# Side-chain replacements in a minibinder against a bacterial Nudix hydrolase domain

The target is a bacterial protein containing a Nudix hydrolase domain, and the sequence shown may be only one domain of it. Its partner is a 73-residue minibinder.

Target: MPREPIPTWCFALVVVRKGDRFLLVQESKYGQPWYLPAGRVEAGESFVAAAVRETREEAGIPIRVTGLIRIEYSPSPAGARMRVIFLAEPTDDTPPKTEPDDESLGAAWVALDELPNYPLRGGEVVEVVTYIARGGAVYALELLQSEGTPFRAG

Starting binder: EETLEEVIEEAKKKIIEIAENGDVDKAEEYLKELQVEAWIKFQDEFDDDDPIFKDAEKFKPLRDLIKEYRKKQ

Predicted structure:
């Protein structure tokens, strides 16, 4: 008999950077705080595809994912949470969404020194945005590959 | 039938027991695992993308308890 799968909830989070500004989304969730574009990876969807889709849905911004900031795997006996945090940039000058809908209340480009003016969901947004603004490590997107991708040196 | 509040109260007792035996690192490891288990069991009480280890309000009493024991070291 096949073994039962270990339930794993997968999320994509995105630091979208334009110059000295970062894309934040005001969520319709309780408290209506501002956060990174983020959401659950859907069935059959890659992490990169989820990052692009969530940013389009929540902020109205088309993006190109340019790198990996962190992969977080948090196990327990009953299952796990897995978060992948990407770096990205907008692909054009489409302004952030201003009209509320089912996905978000709106989005904005926010400079690091403007963050205190926004009701943020916890300290994580400030931490990640500051890390990137100060030249924090970003890894090649090629680190995240489909199974069967050939290994190539040099 | 167990509620999230009951899970948190039981976790406080276990953290105290572990930390009083001088192993705050093990207490923190227990807390990390508990936070994932509680999120899975009580998903209706959380948002999907809640940063459960740093900022989830429901777990703050447990995080604060760990901080208290860290100060004693």
């Amino acid at each position: 008999m096949p073994r039962e799968p270990i339930p794993t909830w997968c999320f994509a989070l995105v630091v979208v950077r334009k110059g000295d500004r970062f894309l934040l989304v005001q969520e319709s969730k309780y408290g209506q705080p501002w956060y990174l574009p983020a959401g659950r990876v859907e069935a059959g969807e890659s992490f990169v595809a989820a990052a692009v889709r969530e940013t389009r849905e929540e902020a109205g911004i088309p993006i190109r994912v340019t790198g990996l900031i962190r992969i977080e795997y948090s196990p327990s006996p009953a299952g796990a949470r897995m978060r992948v945090i990407f770096l990205a940039e907008p692909t054009d000058d489409t302004p952030p969404k201003t009209e509320p809908d089912d996905e978000s209340l709106g989005a904005a480009w926010v400079a690091l020194d403007e963050l205190p003016n926004y009701p943020l969901r916890g300290g994580e947004v400030v931490e990640v945005v500051t890390y990137i603004a100060r030249g924090g490590a970003v890894y090649a997107l090629e680190l995240l590959q489909s199974e069967g991708t050939p290994f190539r040196a040099g | 039938e167990e509620t999230l509040e009951e899970v948190i109260e039981e976790a406080k007792k276990k953290i105290i027991e572990i930390a009083e035996n001088g192993d705050v690192d093990k207490a923190e490891e227990y807390l990390k695992e508990l936070q994932v288990e509680a999120w899975i069991k009580f998903q209706d009480e959380f948002d999907d993308d809640d940063p459960i280890f740093k900022d989830a309000e429901k777990f703050k009493p447990l995080r604060d308890l760990i901080k208290e024991y860290r100060k004693k070291q």

The site has two parts. In the starting complex, the binder's second helix lies across target W9 and F11 and the strand–loop–strand segment from S74 to R81. The acidic loop that follows this helix reaches a more polar region, which includes target R40, R121 and E124.

Every structure and every effect described here comes from a computational prediction of the interface, and none has been measured. Each variant is built on the current lead, the best design up to that point, and compared with it. All replacements are in the binder.

## 1. I52→D

I52, in the binder's loop, rests against target R81. Replacing it with aspartate is expected to enhance affinity, and the variant becomes the current lead.

D52 lies against target Y35 and forms a backbone hydrogen bond with R121, while binder D47 gains a hydrogen bond to target Y30. An acid probably suits this arginine-rich region better than a hydrocarbon does, despite the nearby like charge of target E124.

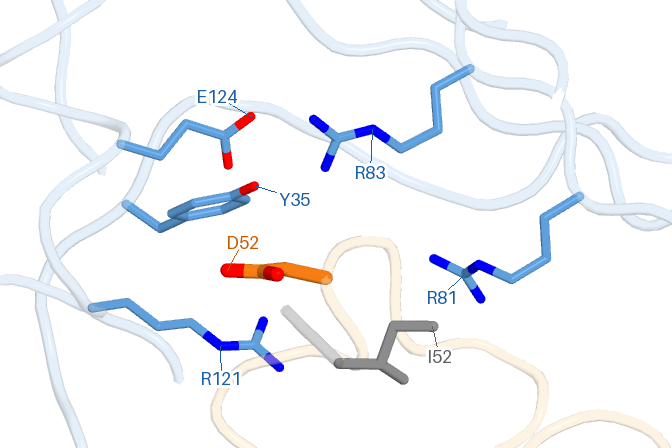
I52→D near target Y35, R81, R121 and E124, with the old binder laid onto the new pose, the old side chain in gray, the new one in orange and target residues in blue. The close-ups each come from a single predicted structure, whose polar contacts are dashed; a bond that most other predictions lack is treated as absent in the text.

## 2. E33→I

In the current lead, E33 on the second helix makes no lasting contact with the target. Isoleucine here brings a predicted gain and is carried forward.

I33 settles against target S76, and further along the helix V36, E37 and K41 gain contacts with target S76, P77 and A78, respectively. A nonpolar side chain may help seat the helix because it can cover this surface without the cost of stripping water from a charge.

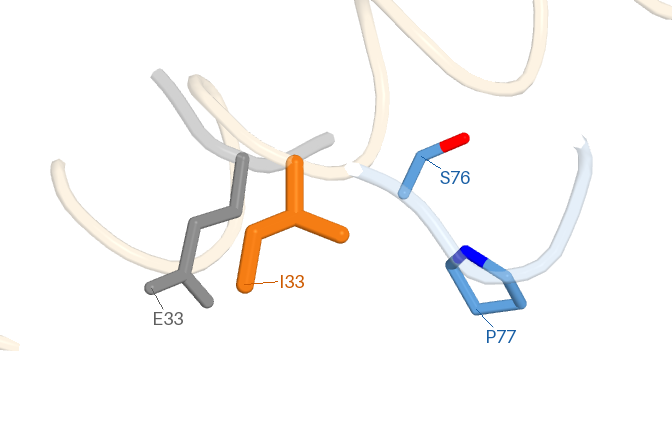
E33→I beside target S76 and P77.

## 3. E37→A + P51→I

E37, on the second helix, touches target P77. P51, in the loop, nestles among target F11, L13, Y35 and A38, with backbone hydrogen bonds to R81 and R83. The pair of replacements produces a large predicted loss and is discarded.

The variant cannot be placed on the target with confidence, so its contacts are unknown. Proline restricts the backbone and may hold the loop in a shape that fits the site, but this variant cannot separate its removal from that of E37.

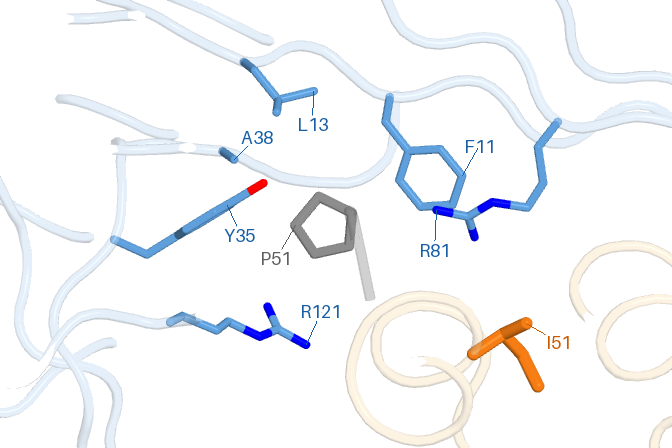
P51→I near target F11, L13, Y35 and A38, with the variant laid onto the earlier design's pose.

## 4. K67→A

K67 sits on the third helix and does not engage the target. With alanine, predicted affinity is essentially unchanged, and the current lead stands.

A67 is equally uninvolved, which suggests that the interface has little use for this lysine's length or charge.

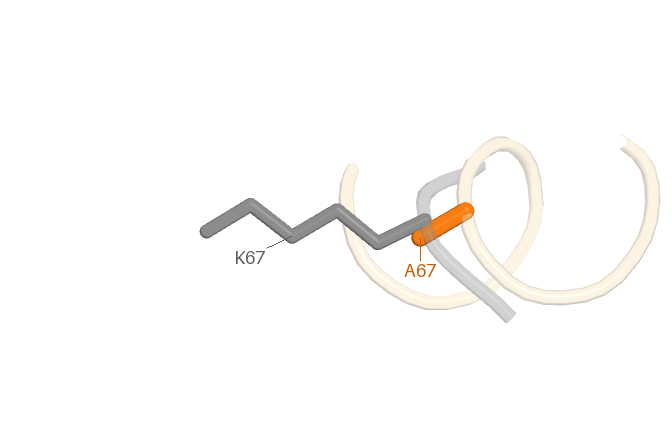
K67→A, with no target residue close enough to be drawn.

## 5. D49→E

The loop residue D49 only grazes target F11 and R40. Lengthening it to glutamate makes no appreciable difference to predicted affinity, so aspartate stays.

E49 reaches far enough to lean on target R40, though without a salt bridge. The charge is conserved, and the added contact is apparently too marginal to matter.

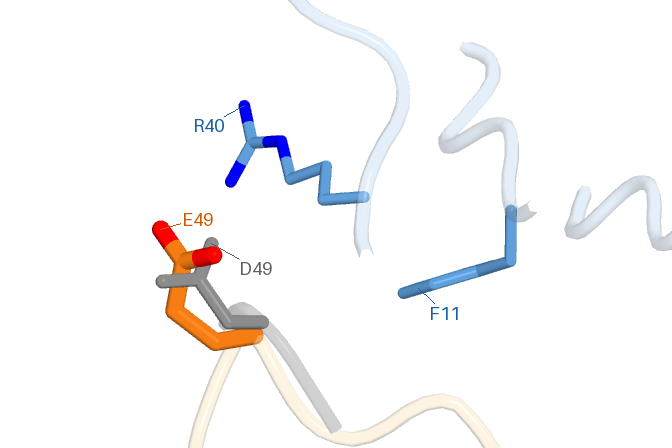
D49→E beside target F11 and R40.

## 6. E37→F + I40→L

On the second helix, E37 meets target P77, and I40 fits against target W9, A78, G79 and A80. Together the replacements are expected to reduce affinity, and neither is kept.

The binder shifts on the target. F37 finds no stable partner, L40 touches target S76 instead of the original patch, and binder W39 leaves target W9 for S74 and S76. Leucine branches farther from the backbone than isoleucine and may fit the patch less well, although the bulky phenylalanine could equally drive the movement.

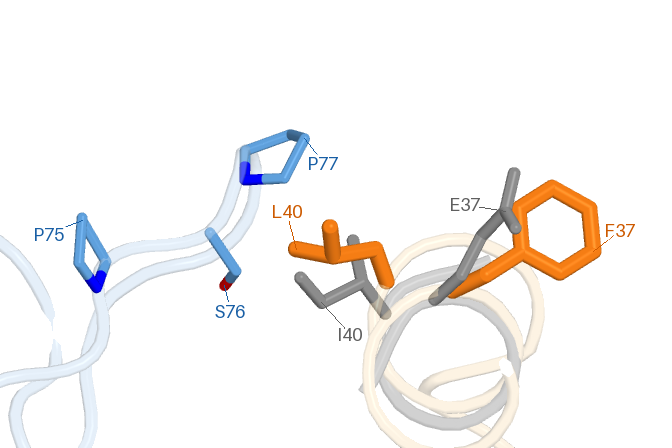
E37→F + I40→L near target P75, S76 and P77, with the old binder laid onto the new pose.

## 7. V36→Q + F53→Y

V36, on the second helix, contacts target S76 and A80, while F53 in the loop lies against target R81. The result is a predicted loss, leaving the current lead in place.

Q36 hydrogen-bonds to the backbone of target S74 and P75, and Y53 stays against R81. However, binder I33 and K41 lose their contacts with target S76 and A78. The new hydrogen bonds may not repay the disturbed packing, but either replacement could be responsible.

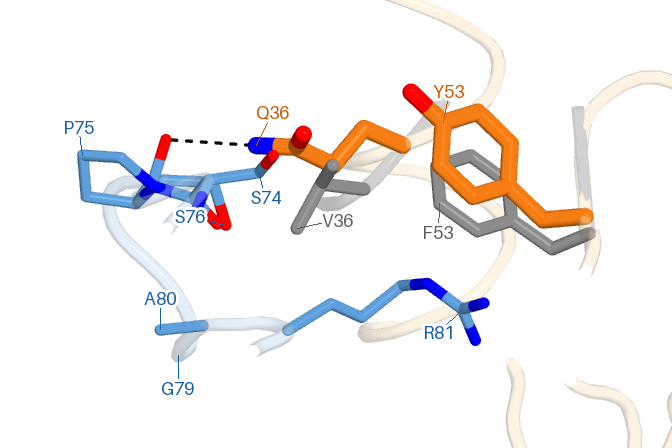
V36→Q + F53→Y near target S74, P75, S76 and R81.

## 8. I40→V + F53→W

I40 on the helix covers target W9 and A78 through A80, and F53 in the loop adjoins target R81. Predicted affinity falls when the first is shortened and the second enlarged, and the variant is set aside.

V40 retains target W9, A78 and G79 but no longer reaches A80. W53 finds no partner beyond R81. A small gap at position 40, excess bulk at position 53, or both could account for the loss.

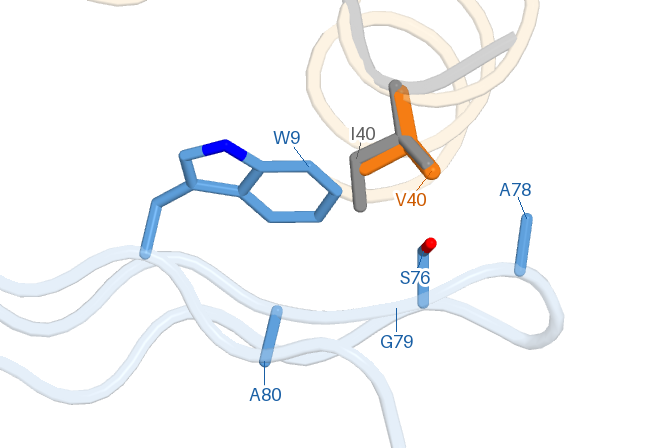
I40→V beside target W9, A78, G79 and A80.

## 9. I33→M

I33, on the second helix, rests against target S76. Methionine is expected to leave affinity about the same, and isoleucine is retained.

M33 keeps the contact with target S76 and extends to P77. Both side chains are nonpolar, so this position seems to care more about that character than about exact shape.

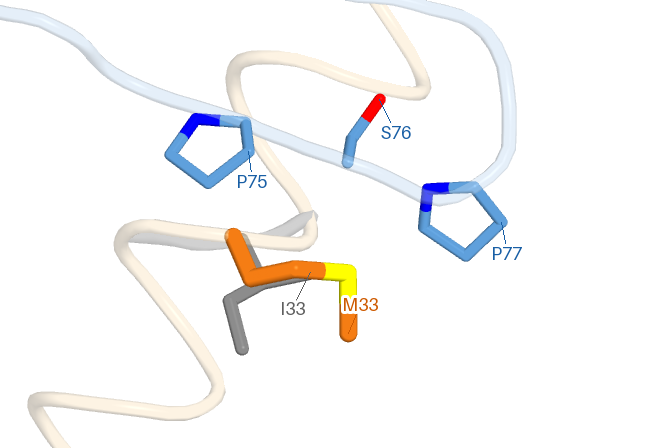
I33→M beside target P75, S76 and P77.

## 10. V36→W

V36 sits between the binder's helix and target S76 and A80. Tryptophan causes a large predicted loss and is not adopted.

W36 touches target S74 instead, and binder I33, E37 and W39 lose their contacts with target S76, P77 and F11, respectively. The rigid indole ring is probably too large for the space that valine occupies.

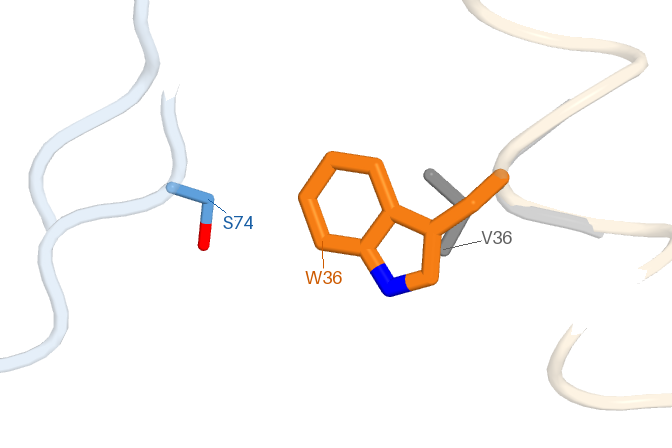
V36→W near target S74, with the old binder laid onto the new pose.

## 11. V36→L

The same helical valine, in contact with target S76 and A80, is here replaced by leucine. There is neither a clear gain nor a clear loss in predicted affinity, so valine remains.

L36 contacts target S74, S76 and R81, and binder D55 gains a salt bridge to target R121. The contacts of binder I33, E37 and W39 that disappear with tryptophan disappear here too, so they cannot alone explain that variant's large loss. A modest aliphatic side chain seems able to make up for them, whereas a bulky ring does not.

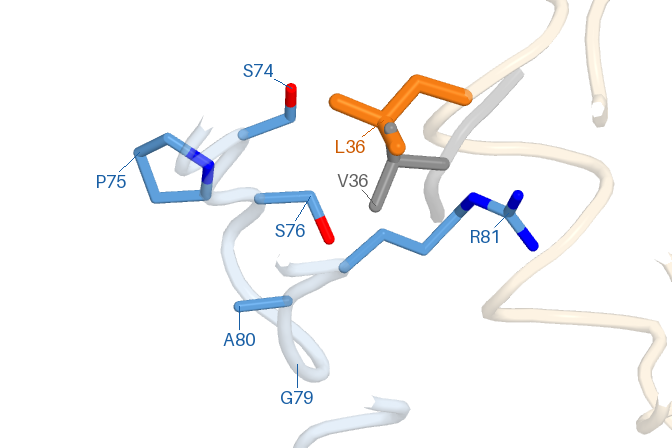
V36→L near target S74, S76, A80 and R81.

## 12. D52→E + D55→S

In the loop, D52 lies against target Y35 and near E124, while D55 only brushes target R121, G122 and G123. The double replacement is predicted to be roughly neutral and is not carried forward.

E52 keeps the same neighbors and makes a backbone hydrogen bond with target R121, and S55 remains peripheral. Unless opposing effects cancel, either acid serves at position 52 and the charge at position 55 contributes little.

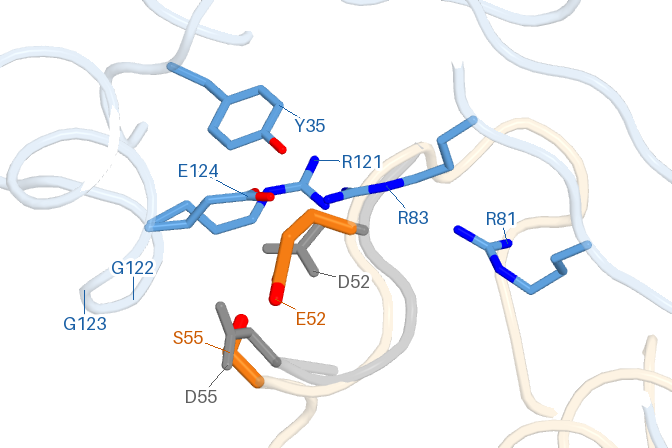
D52→E + D55→S near target Y35, R121, G122 and E124.

## 13. K26→G + F53→I

K26, on the second helix, has no persistent contact with the target, and F53 in the loop leans on target R81. This combination yields a large predicted gain and becomes the current lead.

G26 makes no contact either, and I53 stays against target R81. The new contacts arise elsewhere, with binder D47, K54 and D55 meeting target K29, E124 and R121, respectively. A smaller side chain at position 53 may let the loop settle closer, or glycine may subtly alter the helix. Neither replacement is tested alone, so the gain belongs to the pair.

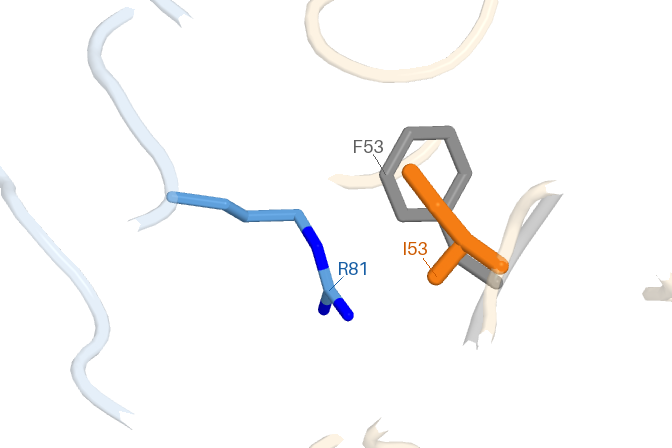
F53→I beside target R81.

## 14. D48→N

D48, in the loop, holds target R40 through a salt bridge and a backbone hydrogen bond. Asparagine is expected to reduce affinity, so the aspartate is kept.

N48 preserves the backbone hydrogen bond but cannot form the salt bridge. Because the two side chains are nearly identical in size and shape, the loss most likely reflects the missing negative charge.

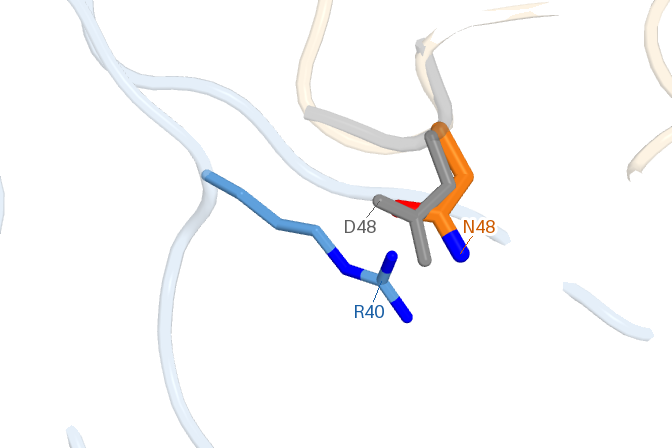
D48→N beside target R40.

## 15. P51→Q

P51 tucks the loop against target Y35 and A38, with backbone hydrogen bonds to R81 and R83. Predicted affinity drops sharply with glutamine, and the current lead is unchanged.

Q51 keeps those hydrogen bonds, touches target F11 and A38, and adds a hydrogen bond to the A38 backbone. It leaves Y35, however, and the neighboring loop rearranges: binder D47 releases target Y30, and D48 loses its backbone hydrogen bond to R40. Proline probably provides both a compact fit and a backbone constraint, which would also be consistent with the large predicted loss in the variant containing P51→I.

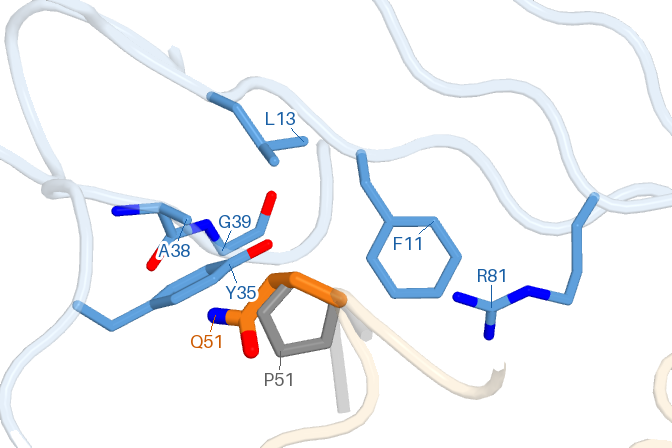
P51→Q among target F11, L13, Y35, A38 and R81.

## 16. A56→T

A56, in the loop, makes only glancing contact with target R121. Threonine has no evident effect on predicted affinity and is not retained.

T56 is just as loosely associated with target R121. At this edge of the interface, the added methyl and hydroxyl groups appear to find nothing to engage.

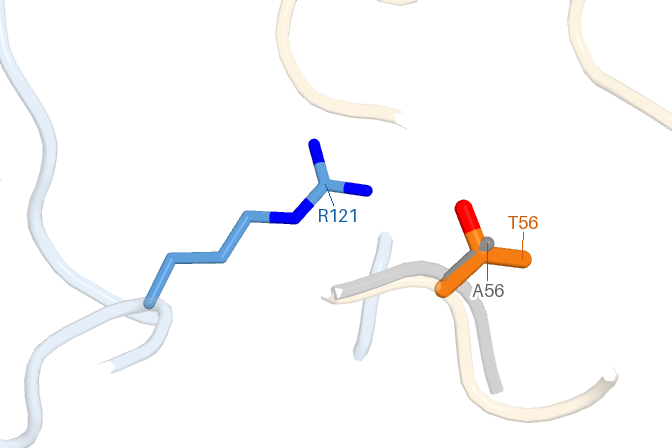
A56→T beside target R121.

## 17. E37→R

E37, on the second helix, lies against target P77. Reversing its charge gives a predicted loss, and glutamate stays.

R37 only skims target S76. Binder I33 loses its contact with that serine, and V36 moves from target S76 and A80 to S74. The longer side chain or its positive charge may unseat the helix, although no lost salt bridge is there to explain the result.

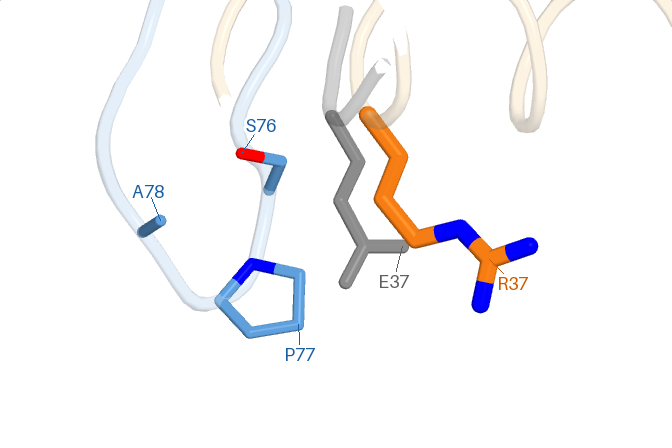
E37→R near target S76, P77 and A78.

## The resulting design

The best design overall is variant 13, which carries K26→G + E33→I + I52→D + F53→I. Its interface is modelled with confidence, and it shows a large predicted gain over the starting binder.

Final binder: EETLEEVIEEAKKKIIEIAENGDVDGAEEYLKILQVEAWIKFQDEFDDDDPDIKDAEKFKPLRDLIKEYRKKQ

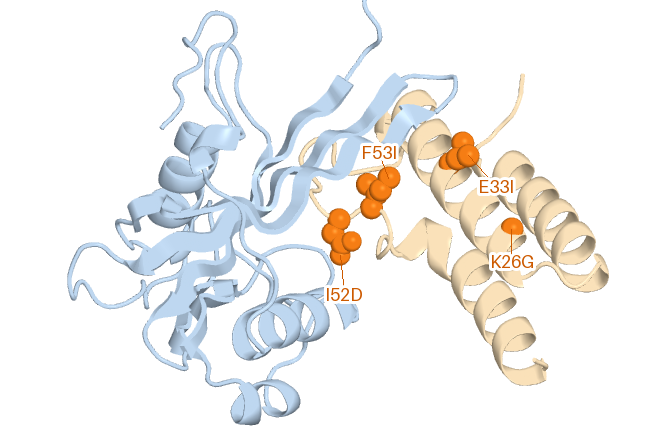
The whole final complex, with the target in pale blue, the binder in pale orange and the side chains that differ from the start as orange spheres.

## What the target favors in a binder

Along target W9, F11 and S76 through A80, the predictions favor a closely fitted, largely nonpolar helical face. Binder position 33 accepts isoleucine or methionine, and position 36 accepts valine or leucine. I40 and E37 are best retained, since every variant that alters either fares worse, although only E37→R is tested alone. W39 covers target W9, F11 and R81, but is never varied.

In the polar region, the predictions favor an acidic loop built around P51, which fits against target Y35 and A38. Position 48 needs a negative charge for target R40, and position 52 suits an acid near R121. Untested D47 and D50 add salt bridges to target K29 and R121. Isoleucine at position 53 is favored in combination with G26, whereas tyrosine and tryptophan there appear only in variants with predicted losses. Positions 49, 55, 56 and 67 tolerate the replacements tried.

The changes to avoid, on these predictions, are removing P51, neutralizing D48, placing tryptophan at position 36 and placing arginine at position 37. New hydrogen bonds are a poor guide by themselves, as both glutamine variants form them and are still expected to bind more weakly.